An arginine projects from a helix in the middle of this site, with more arginines on the following turns and an acidic patch on a neighbouring helix. The target is the nucleoside 2-deoxyribosyltransferase of Candidatus Cryosericum septentrionale, and the binder is an antibody Fv, numbered sequentially along each chain. All structures and outcomes here are computed, and none is confirmed by experiment.

Target: MRCIYLAHAVTNAASGYEDMRVAIRTAVPDAKCIEPEGRLLPEIIAETAFDGIKACDVLVADISEYSIGVGVEIGYAFGLGKQIVLIAKETAKDEISPFLRGIAPDILFYSSVGDLSRQLARALRRDNFP

Starting Fv: VH: QVQLQQSGAELVRPGTSVKISCKASGYTFTKRDIGWVKQRPGHGLEWIGDIYPGNDFTNYNEKFKGKATLTADTSSSTAYMQLSSLTSEDSAVYFCATINPALDYWGQGTTLTVSS VL: DIQMTQSSSSFSVSLGDRTTITCKASEDLRNDLAWFQQKPGNAPRLLISGASKLFTGVPSRFSGSGSGKDYTLSITSLQTEDVATYYCQQYLALPWTFGGGTKLEIK

Folding the sequences together gives this model.
Amino acid sequence: MRCIYLAHAVTNAASGYEDMRVAIRTAVPDAKCIEPEGRLLPEIIAETAFDGIKACDVLVADISEYSIGVGVEIGYAFGLGKQIVLIAKETAKDEISPFLRGIAPDILFYSSVGDLSRQLARALRRDNFP
Amino acid sequence: QVQLQQSGAELVRPGTSVKISCKASGYTFTKRDIGWVKQRPGHGLEWIGDIYPGNDFTNYNEKFKGKATLTADTSSSTAYMQLSSLTSEDSAVYFCATINPALDYWGQGTTLTVSS
Amino acid sequence: DIQMTQSSSSFSVSLGDRTTITCKASEDLRNDLAWFQQKPGNAPRLLISGASKLFTGVPSRFSGSGSGKDYTLSITSLQTEDVATYYCQQYLALPWTFGGGTKLEIK
């Protein structure tokens, strides 16, 4: 059983985050997911996120919306040598930072939940999840 | 323009195998899933499975596991579906189609008749 | 498995009229729904994806609406070339499933 850290913008609408959760559950139904808690105190937010990222096998980050927090989470996972999967809505394709494209050049651009689930299955269900 | 050209009609005996081809053009073959769909008169449309030619990742409808085998040849931009242990229930028209995100471009269909 | 139901198997309408075809899913599809047109002897043709997005080359008299479990295909100003069978299909979860089809005829 593998552990997946879910990174997303706090401002992402509840339906958008739920779509991400549905796609991951469909793609890797037996994975354990670590999800950031909503309203934490500032002194706890970073530590909680960093502990979750240390514990995960792979970080999946939705970068459709600008978020400094998501960028920090991605950078931390990258420094730890974690597997990183970046996802973004097709409508955000032209807004993705060149820096993030350098970290994970094969960003998964999706147009639907089913489309995202299919791409995540290909990325996450290979031999990396024994 | 995306085009899928399927192999011609097949008339075969029960218990044999058949391999249907789906030659793709007009897009990057390795970057788009190809799905397979069965249609029998009076039975509507059934999704059989799909393949991602970029890495041969497959999904199968459980109903067709053991019956259908999906492969892809990137050198010829051709997807294949093999049907084994044929029975009269396998007589149908079979379609291939690209997926993005729905089944958007379809082949012309291949009629399979399994007759004793 | 997500079951897809098209309650009308066939019906007749007059040329120039507006008609609707309905499709009901057993689970919320999150708009991962497609509509296909199929004429005898031909492959299905994608009309609508994402519940409401018109596919390239499809006439604007076709439209899709709905959400959750309930979806509708509308055809305005019905024409003779619209005589066909129409299928809905969900692409949210495997196995992908189709409705039973609705045959549209002209009076």
């Amino acid at each position: 059983m593998r552990c997946i850290y879910l990174a997303h913008a706090v401002t992402n609408a509840a339906s958008g985050y739920e779509d991400m959760r549905v796609a991951i559950r469909t793609a890797v139904p037996d994975a354990k997911c670590i999800e950031p808690e909503g309203r934490l105190l500032p002194e706890i937010i970073a530590e909680t996120a960093f502990d979750g990222i240390k514990a995960c096998d792979v970080l999946v980050a939705d970068i459709s919306e600008y978020s400094i927090g998501v960028g920090v989470e991605i950078g931390y996972a990258f420094g730890l040598g974690k597997q990183i999967v970046l996802i973004a809505k097709e409508t955000a394709k032209d807004e993705i930072s060149p820096f993030l494209r350098g970290i994970a050049p094969d960003i998964l651009f999706y147009s639907s939940v089913g489309d995202l689930s299919r791409q995540l299955a290909r990325a996450l269900r290979r031999d990396n999840f024994p | 323009q995306v085009q899928l050209q399927q192999s011609g009609a097949e008339l075969v005996r029960p218990g044999t195998s058949v391999k249907i081809s789906c030659k793709a053009s007009g897009y990057t073959f390795t970057k788009r899933d190809i799905g397979w769909v069965k249609q029998r008169p009076g039975h509507g449309l059934e999704w059989i499975g799909d393949i991602y030619p970029g890495n041969d990742f497959t999904n199968y409808n459980e109903k067709f596991k053991g019956k259908a085998t999906l492969t892809a040849d990137t050198s010829s931009s051709t997807a294949y579906m093999q049907l084994s242990s044929l029975t009269s229930e396998d007589s149908a028209v079979y379609f291939c189609a690209t997926i993005n995100p729905a089944l958007d471009y379809w082949g012309q269909g291949t009629t399979l008749t399994v007759s004793s | 498995d997500i079951q897809m139901t098209q309650s009308s198997s066939s019906f007749s309408v007059s040329l120039g009229d507006r008609t609707t075809i309905t499709c009901k899913a057993s689970e919320d599809l999150r708009n991962d729904l497609a509509w296909f047109q199929q004429k005898p002897g031909n492959a299905p043709r994608l009309l609508i994806s994402g519940a409401s997005k018109l596919f390239t080359g499809v006439p604007s008299r076709f439209s899709g609406s709905g959400s959750g479990k309930d979806y509708t295909l509308s055809i305005t100003s019905l024409q003779t070339e619209d005589v066909a069978t129409y299928y809905c299909q969900q692409y949210l979860a495997l196995p992908w499933t189709f409705g039973g089809g609705t045959k549209l005829e002209i009076k």

That central arginine is target R118. At the start it forms salt bridges with VH D33 and D50 and lies against VH I99 and VL W96.

The first design changes CDR-H3 with VH I99->F and P101->S, where the isoleucine rests on target R118 and the proline on target D115. It scores far below the starting Fv. No reliable binding mode emerges. The ring may crowd the arginine, or the serine may loosen the loop.

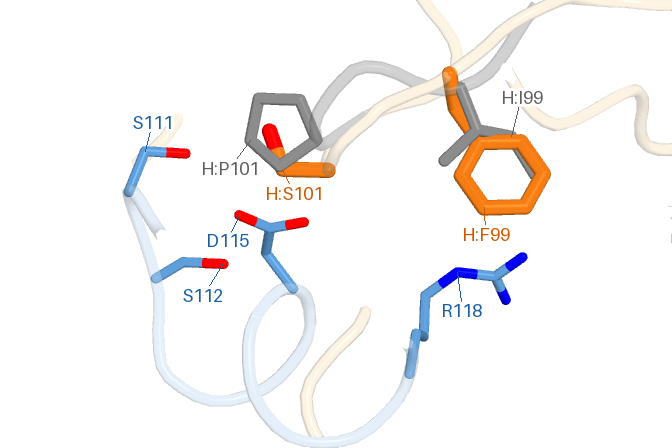
VH I99->F and P101->S overlaid on the earlier pose near target D115 and R118, with old side chains gray, new ones orange and target residues blue. Here and below, any dashes link polar atoms that lie close in one sampled model; only those that persist from model to model count as bonds in the text.

VL W96->L replaces the CDR-L3 tryptophan that lies against target R118. This is predicted to stabilize the complex, and the design becomes the running best. The leucine only grazes R118, so the gain may come from giving the arginine more room.

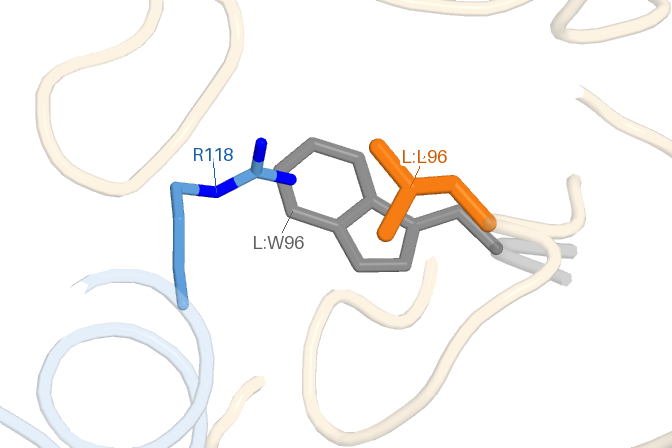
VL W96->L beside target R118.

Next come VH D33->E and Y52->K. The aspartate bridges target R118 and R122, and the tyrosine leans on R122. The pair is computed to be strongly unfavorable. The Fv has no convincing placement, perhaps because the longer acid misaligns the salt bridges or the lysine repels R122.

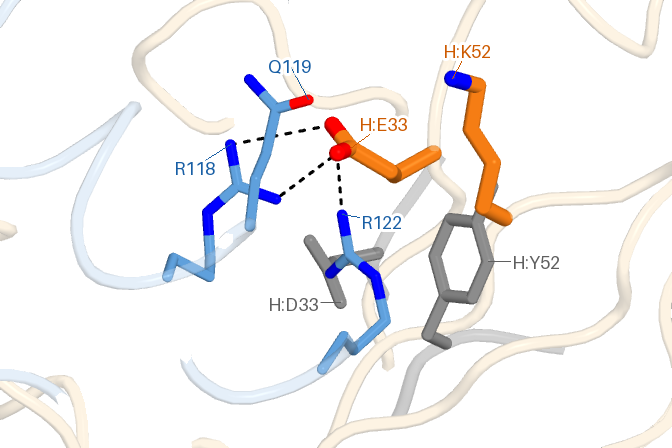
VH D33->E and Y52->K with target R118, Q119 and R122.

VH G54->K alters a CDR-H2 glycine with no lasting target contact. It scores about level with the running best and is not kept. The lysine finds no partner either, and probably sits in solvent.

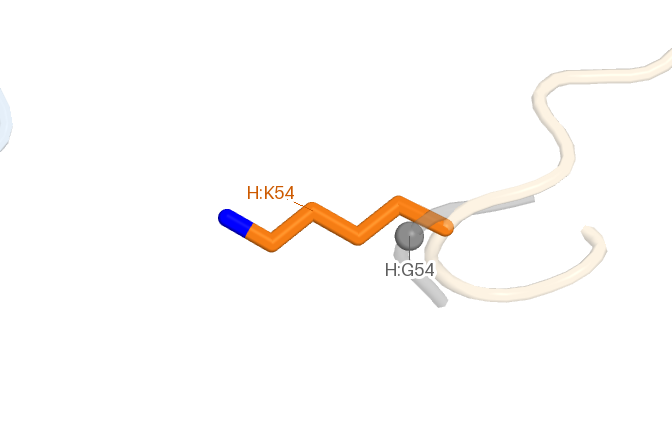
VH G54->K, with no target residue close enough to draw.

VH D33->A removes the acid shared by target R118 and R122, while VL K53->H changes a residue with no regular contact. Together they are predicted to destabilize the complex severely. The binding mode becomes uncertain, and the lost salt bridges are the likelier cause.

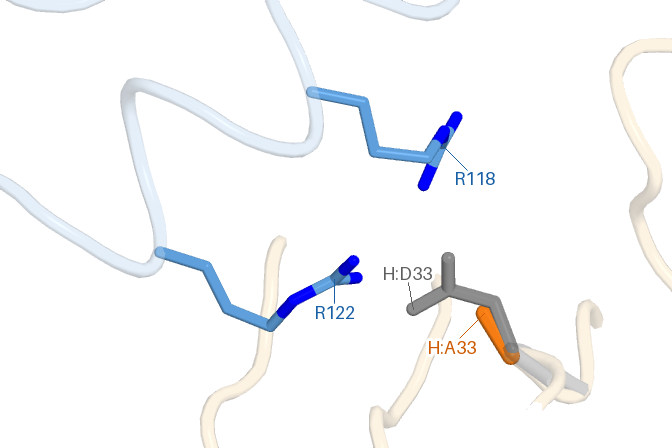
VH D33->A overlaid on the earlier pose, with target R118 and R122.

In CDR-L3, VL Y91->Q and L96->K replace a ring that brushes target S112 and G114 and the leucine at the edge of R118. This design falls far below the running best. The prediction settles on no clear arrangement. Lysine may repel R118, and glutamine may fill the ring's space poorly.

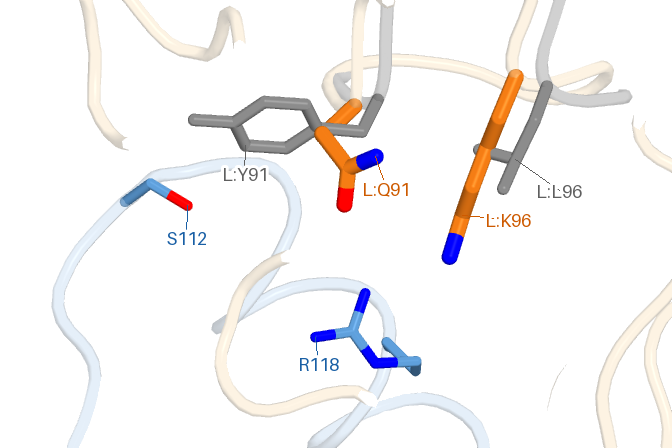
VL Y91->Q and L96->K near target S112 and R118.

VL R30->Y is paired with VL L92->T. In the running best, the arginine bridges to target D19 and lies on V22, while the leucine covers V113. The result is computed to be unfavorable. The tyrosine hydrogen-bonds to target E18 and rests on E18, V22 and V113, but the threonine only skims the surface. These contacts apparently do not repay the lost salt bridge and leucine packing.

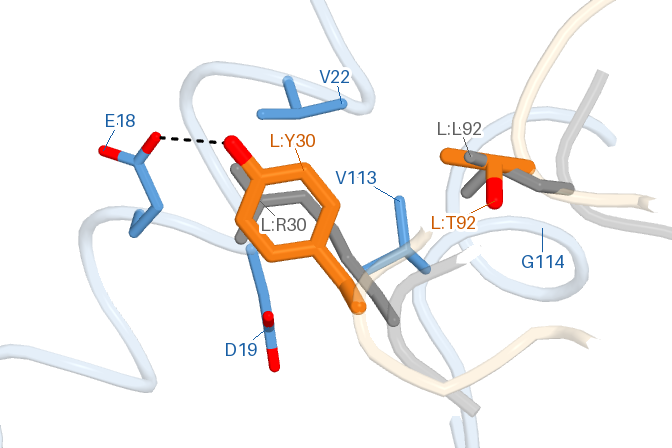
VL R30->Y and L92->T among target E18, D19, V22, V113 and G114.

Another design combines VH I99->L, VL R30->N and VL L94->G. The isoleucine supports target R118, the arginine pairs with D19, and the leucine lightly touches R118. A large destabilization of the complex is predicted. No trustworthy pose remains, and the loss could stem from altered shape beside R118, the missing charge or a floppier CDR-L3.

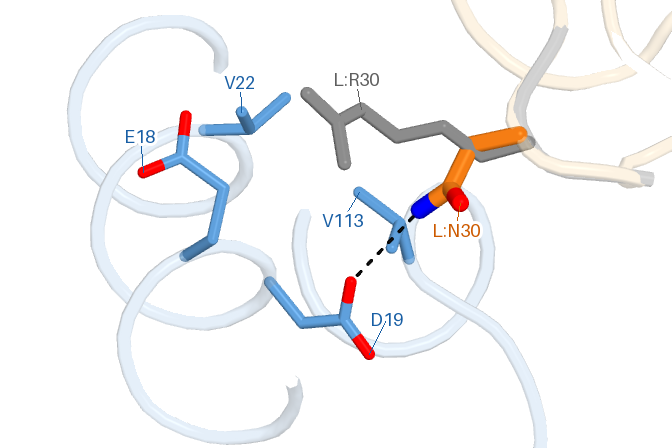
VL R30->N facing target E18, D19, V22 and V113.

VH F57->A removes a ring spread across target A121, R122, R125 and R126, and VL R30->L removes the partner of target D19. The design scores far below the running best. Its placement is unresolved, plausibly because it gives up both broad packing and a charge pair.

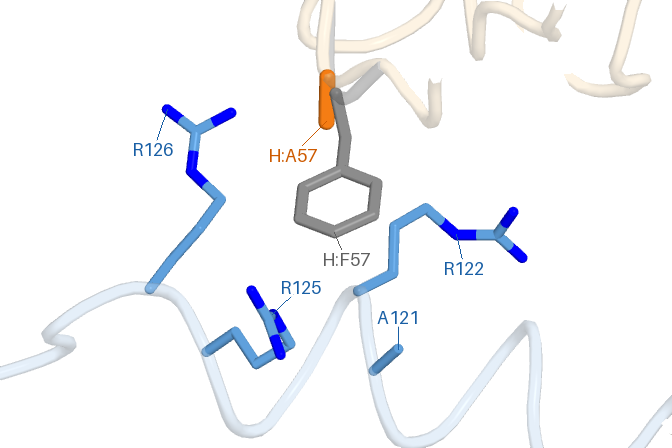
VH F57->A overlaid on the earlier pose, with target A121, R122, R125 and R126.

VL Y91->F takes the hydroxyl off the ring near target S112 and G114, and VL P95->V replaces a proline with no steady contact. The combination is computed to be favorable and is carried forward. The new residues touch the target much as the old ones do, but VL L94 now settles against target S117 and R118. This suggests that CDR-L3 shifts into a closer fit, though neither change can be credited alone.

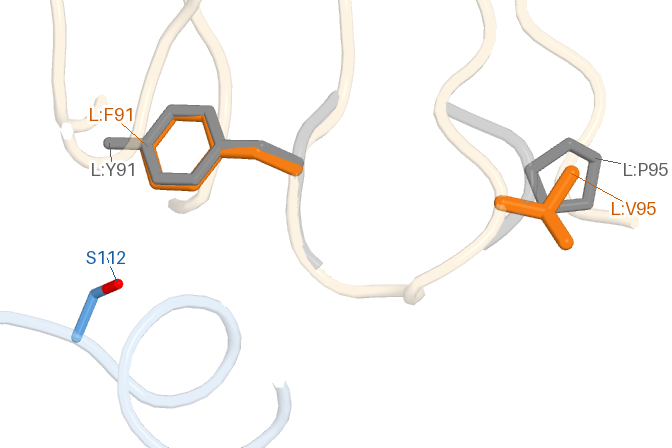
VL Y91->F and P95->V near target S112.

VH N100->T, VH A102->P and VL L29->V all replace residues without a persistent target contact. The design scores above the running best and takes its place. Of the new residues only the threonine reaches the target, grazing D115, while VH P101 gains packing on target G114 and R118. The changes on either side of that proline may brace CDR-H3, although the VL change could also contribute.

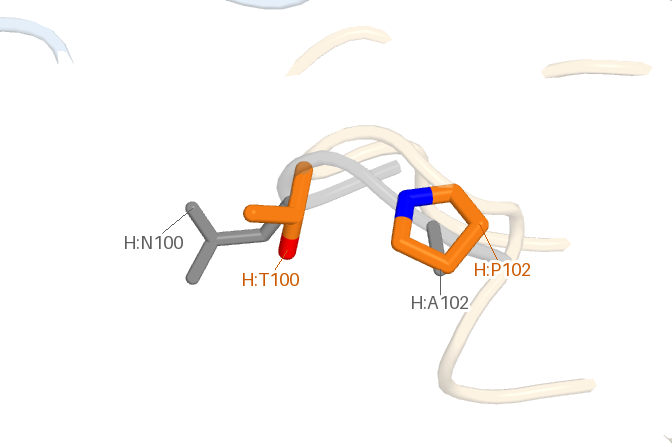
VH N100->T and A102->P, with no target residue close enough to draw.

VH D50->W, VL L94->Q and VL L96->D rework the surroundings of target R118. The aspartate forms a salt bridge with it, L94 covers it along with target S117 and A121, and L96 just reaches it. The set is computed to be highly unfavorable. The tryptophan lies on target R118 and R122, the glutamine hydrogen-bonds to S117, and the new aspartate pairs with R118. However, both VH D33 and position 50 lose their bridges to R118, and VH P101 leaves target G114. An acid on the VL side seems a poor substitute for the original arrangement.

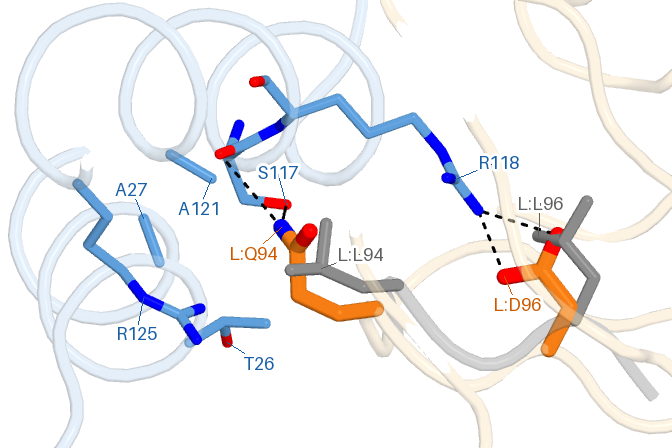
VL L94->Q and L96->D with target T26, S117, R118 and A121.

The next changes are VH D50->A, VH N55->I and VL D32->K. The old residues respectively bridge to target R118, brush R122 and hydrogen-bond to the G114 backbone. The complex is predicted to be greatly destabilized. No dependable pose is found, probably because acidic partners disappear and positive charge is added opposite a basic helix.

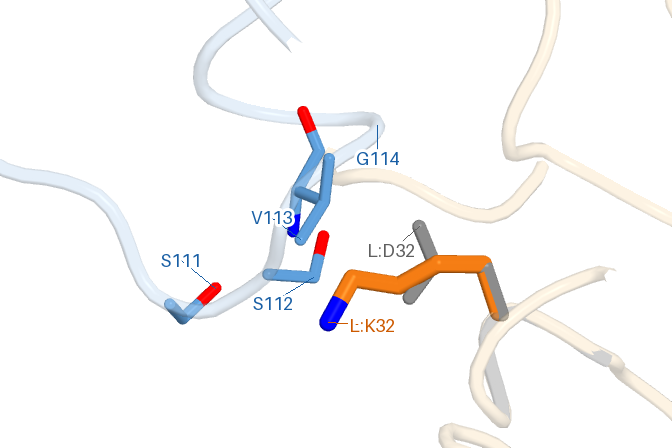
VL D32->K overlaid on the earlier pose, with target S112, V113 and G114.

VH Y52->E alone replaces the ring lying on target R122. It scores below the running best. The glutamate still lies along R122 and adds a salt bridge, so an aromatic face appears to be worth more here than another charge pair.

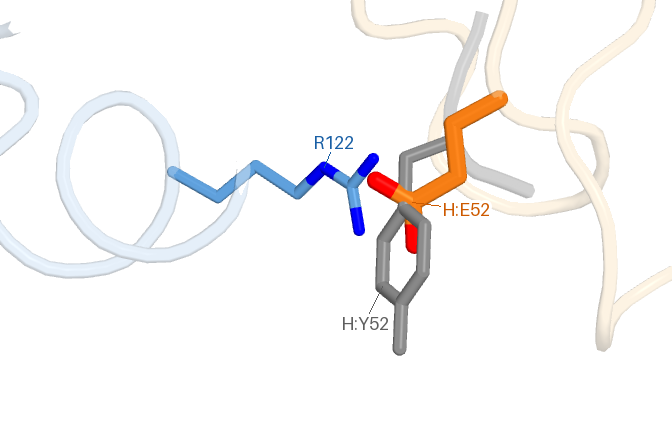
VH Y52->E against target R122.

VH Y52->Q replaces the same ring, alongside VL R30->L at the arginine that contacts target D19 and V22. The pair is predicted to destabilize the complex. The glutamine stays against target R122 and the leucine covers V22 and V113, but the ring and the D19 salt bridge are gone, and either loss could matter. Since the pose survives with this leucine, VH F57->A is the stronger suspect in the earlier pairing, although the backgrounds differ.

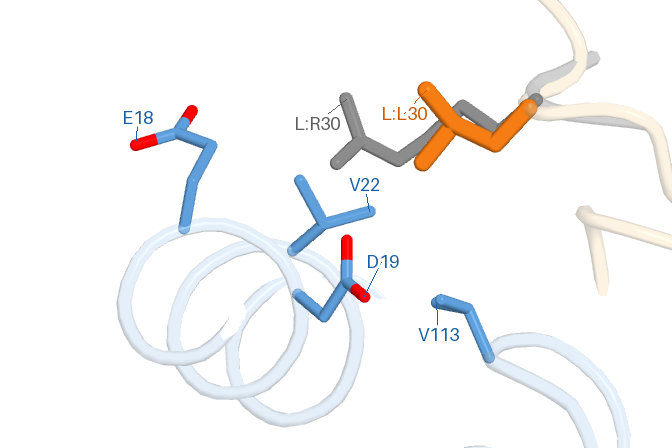
VL R30->L near target E18, D19, V22 and V113.

The best design overall carries VH N100->T and A102->P with VL L29->V, Y91->F, P95->V and W96->L. It scores far above the start, and its predicted interface is confident.

Final Fv: VH: QVQLQQSGAELVRPGTSVKISCKASGYTFTKRDIGWVKQRPGHGLEWIGDIYPGNDFTNYNEKFKGKATLTADTSSSTAYMQLSSLTSEDSAVYFCATITPPLDYWGQGTTLTVSS VL: DIQMTQSSSSFSVSLGDRTTITCKASEDVRNDLAWFQQKPGNAPRLLISGASKLFTGVPSRFSGSGSGKDYTLSITSLQTEDVATYYCQQFLALVLTFGGGTKLEIK

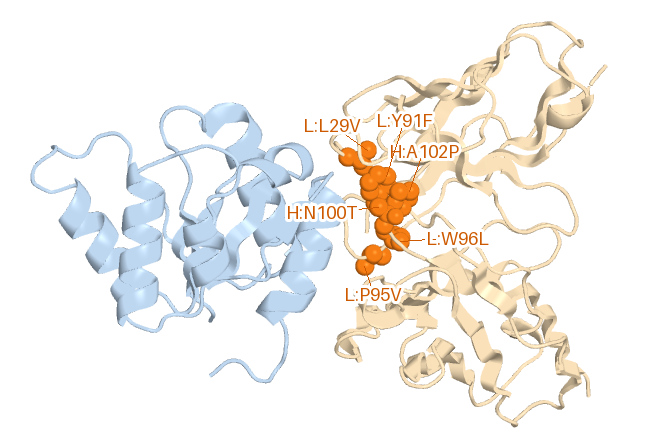
The final complex, with the target pale blue, the binder pale orange and side chains that differ from the start as orange spheres.

For this target, the predictions favor a binder built around target R118, with aspartates at VH 33 and 50 and compact nonpolar side chains at VH I99, VH P101, VL L94 and VL L96. They favor aromatic rings at VH 52 and 57 over target R122 and its neighbours. Elsewhere they support keeping VL R30 opposite target D19, VL D32 at the G114 backbone and VL L92 on V113, although these are tested only in combinations. Some gains come from CDR3 residues that hardly touch the target and seem to position their neighbours. The predictions argue against tryptophan at VL 96, removing or moving the acids around R118, placing lysine against the basic helix, and trading aromatic packing for an extra salt bridge.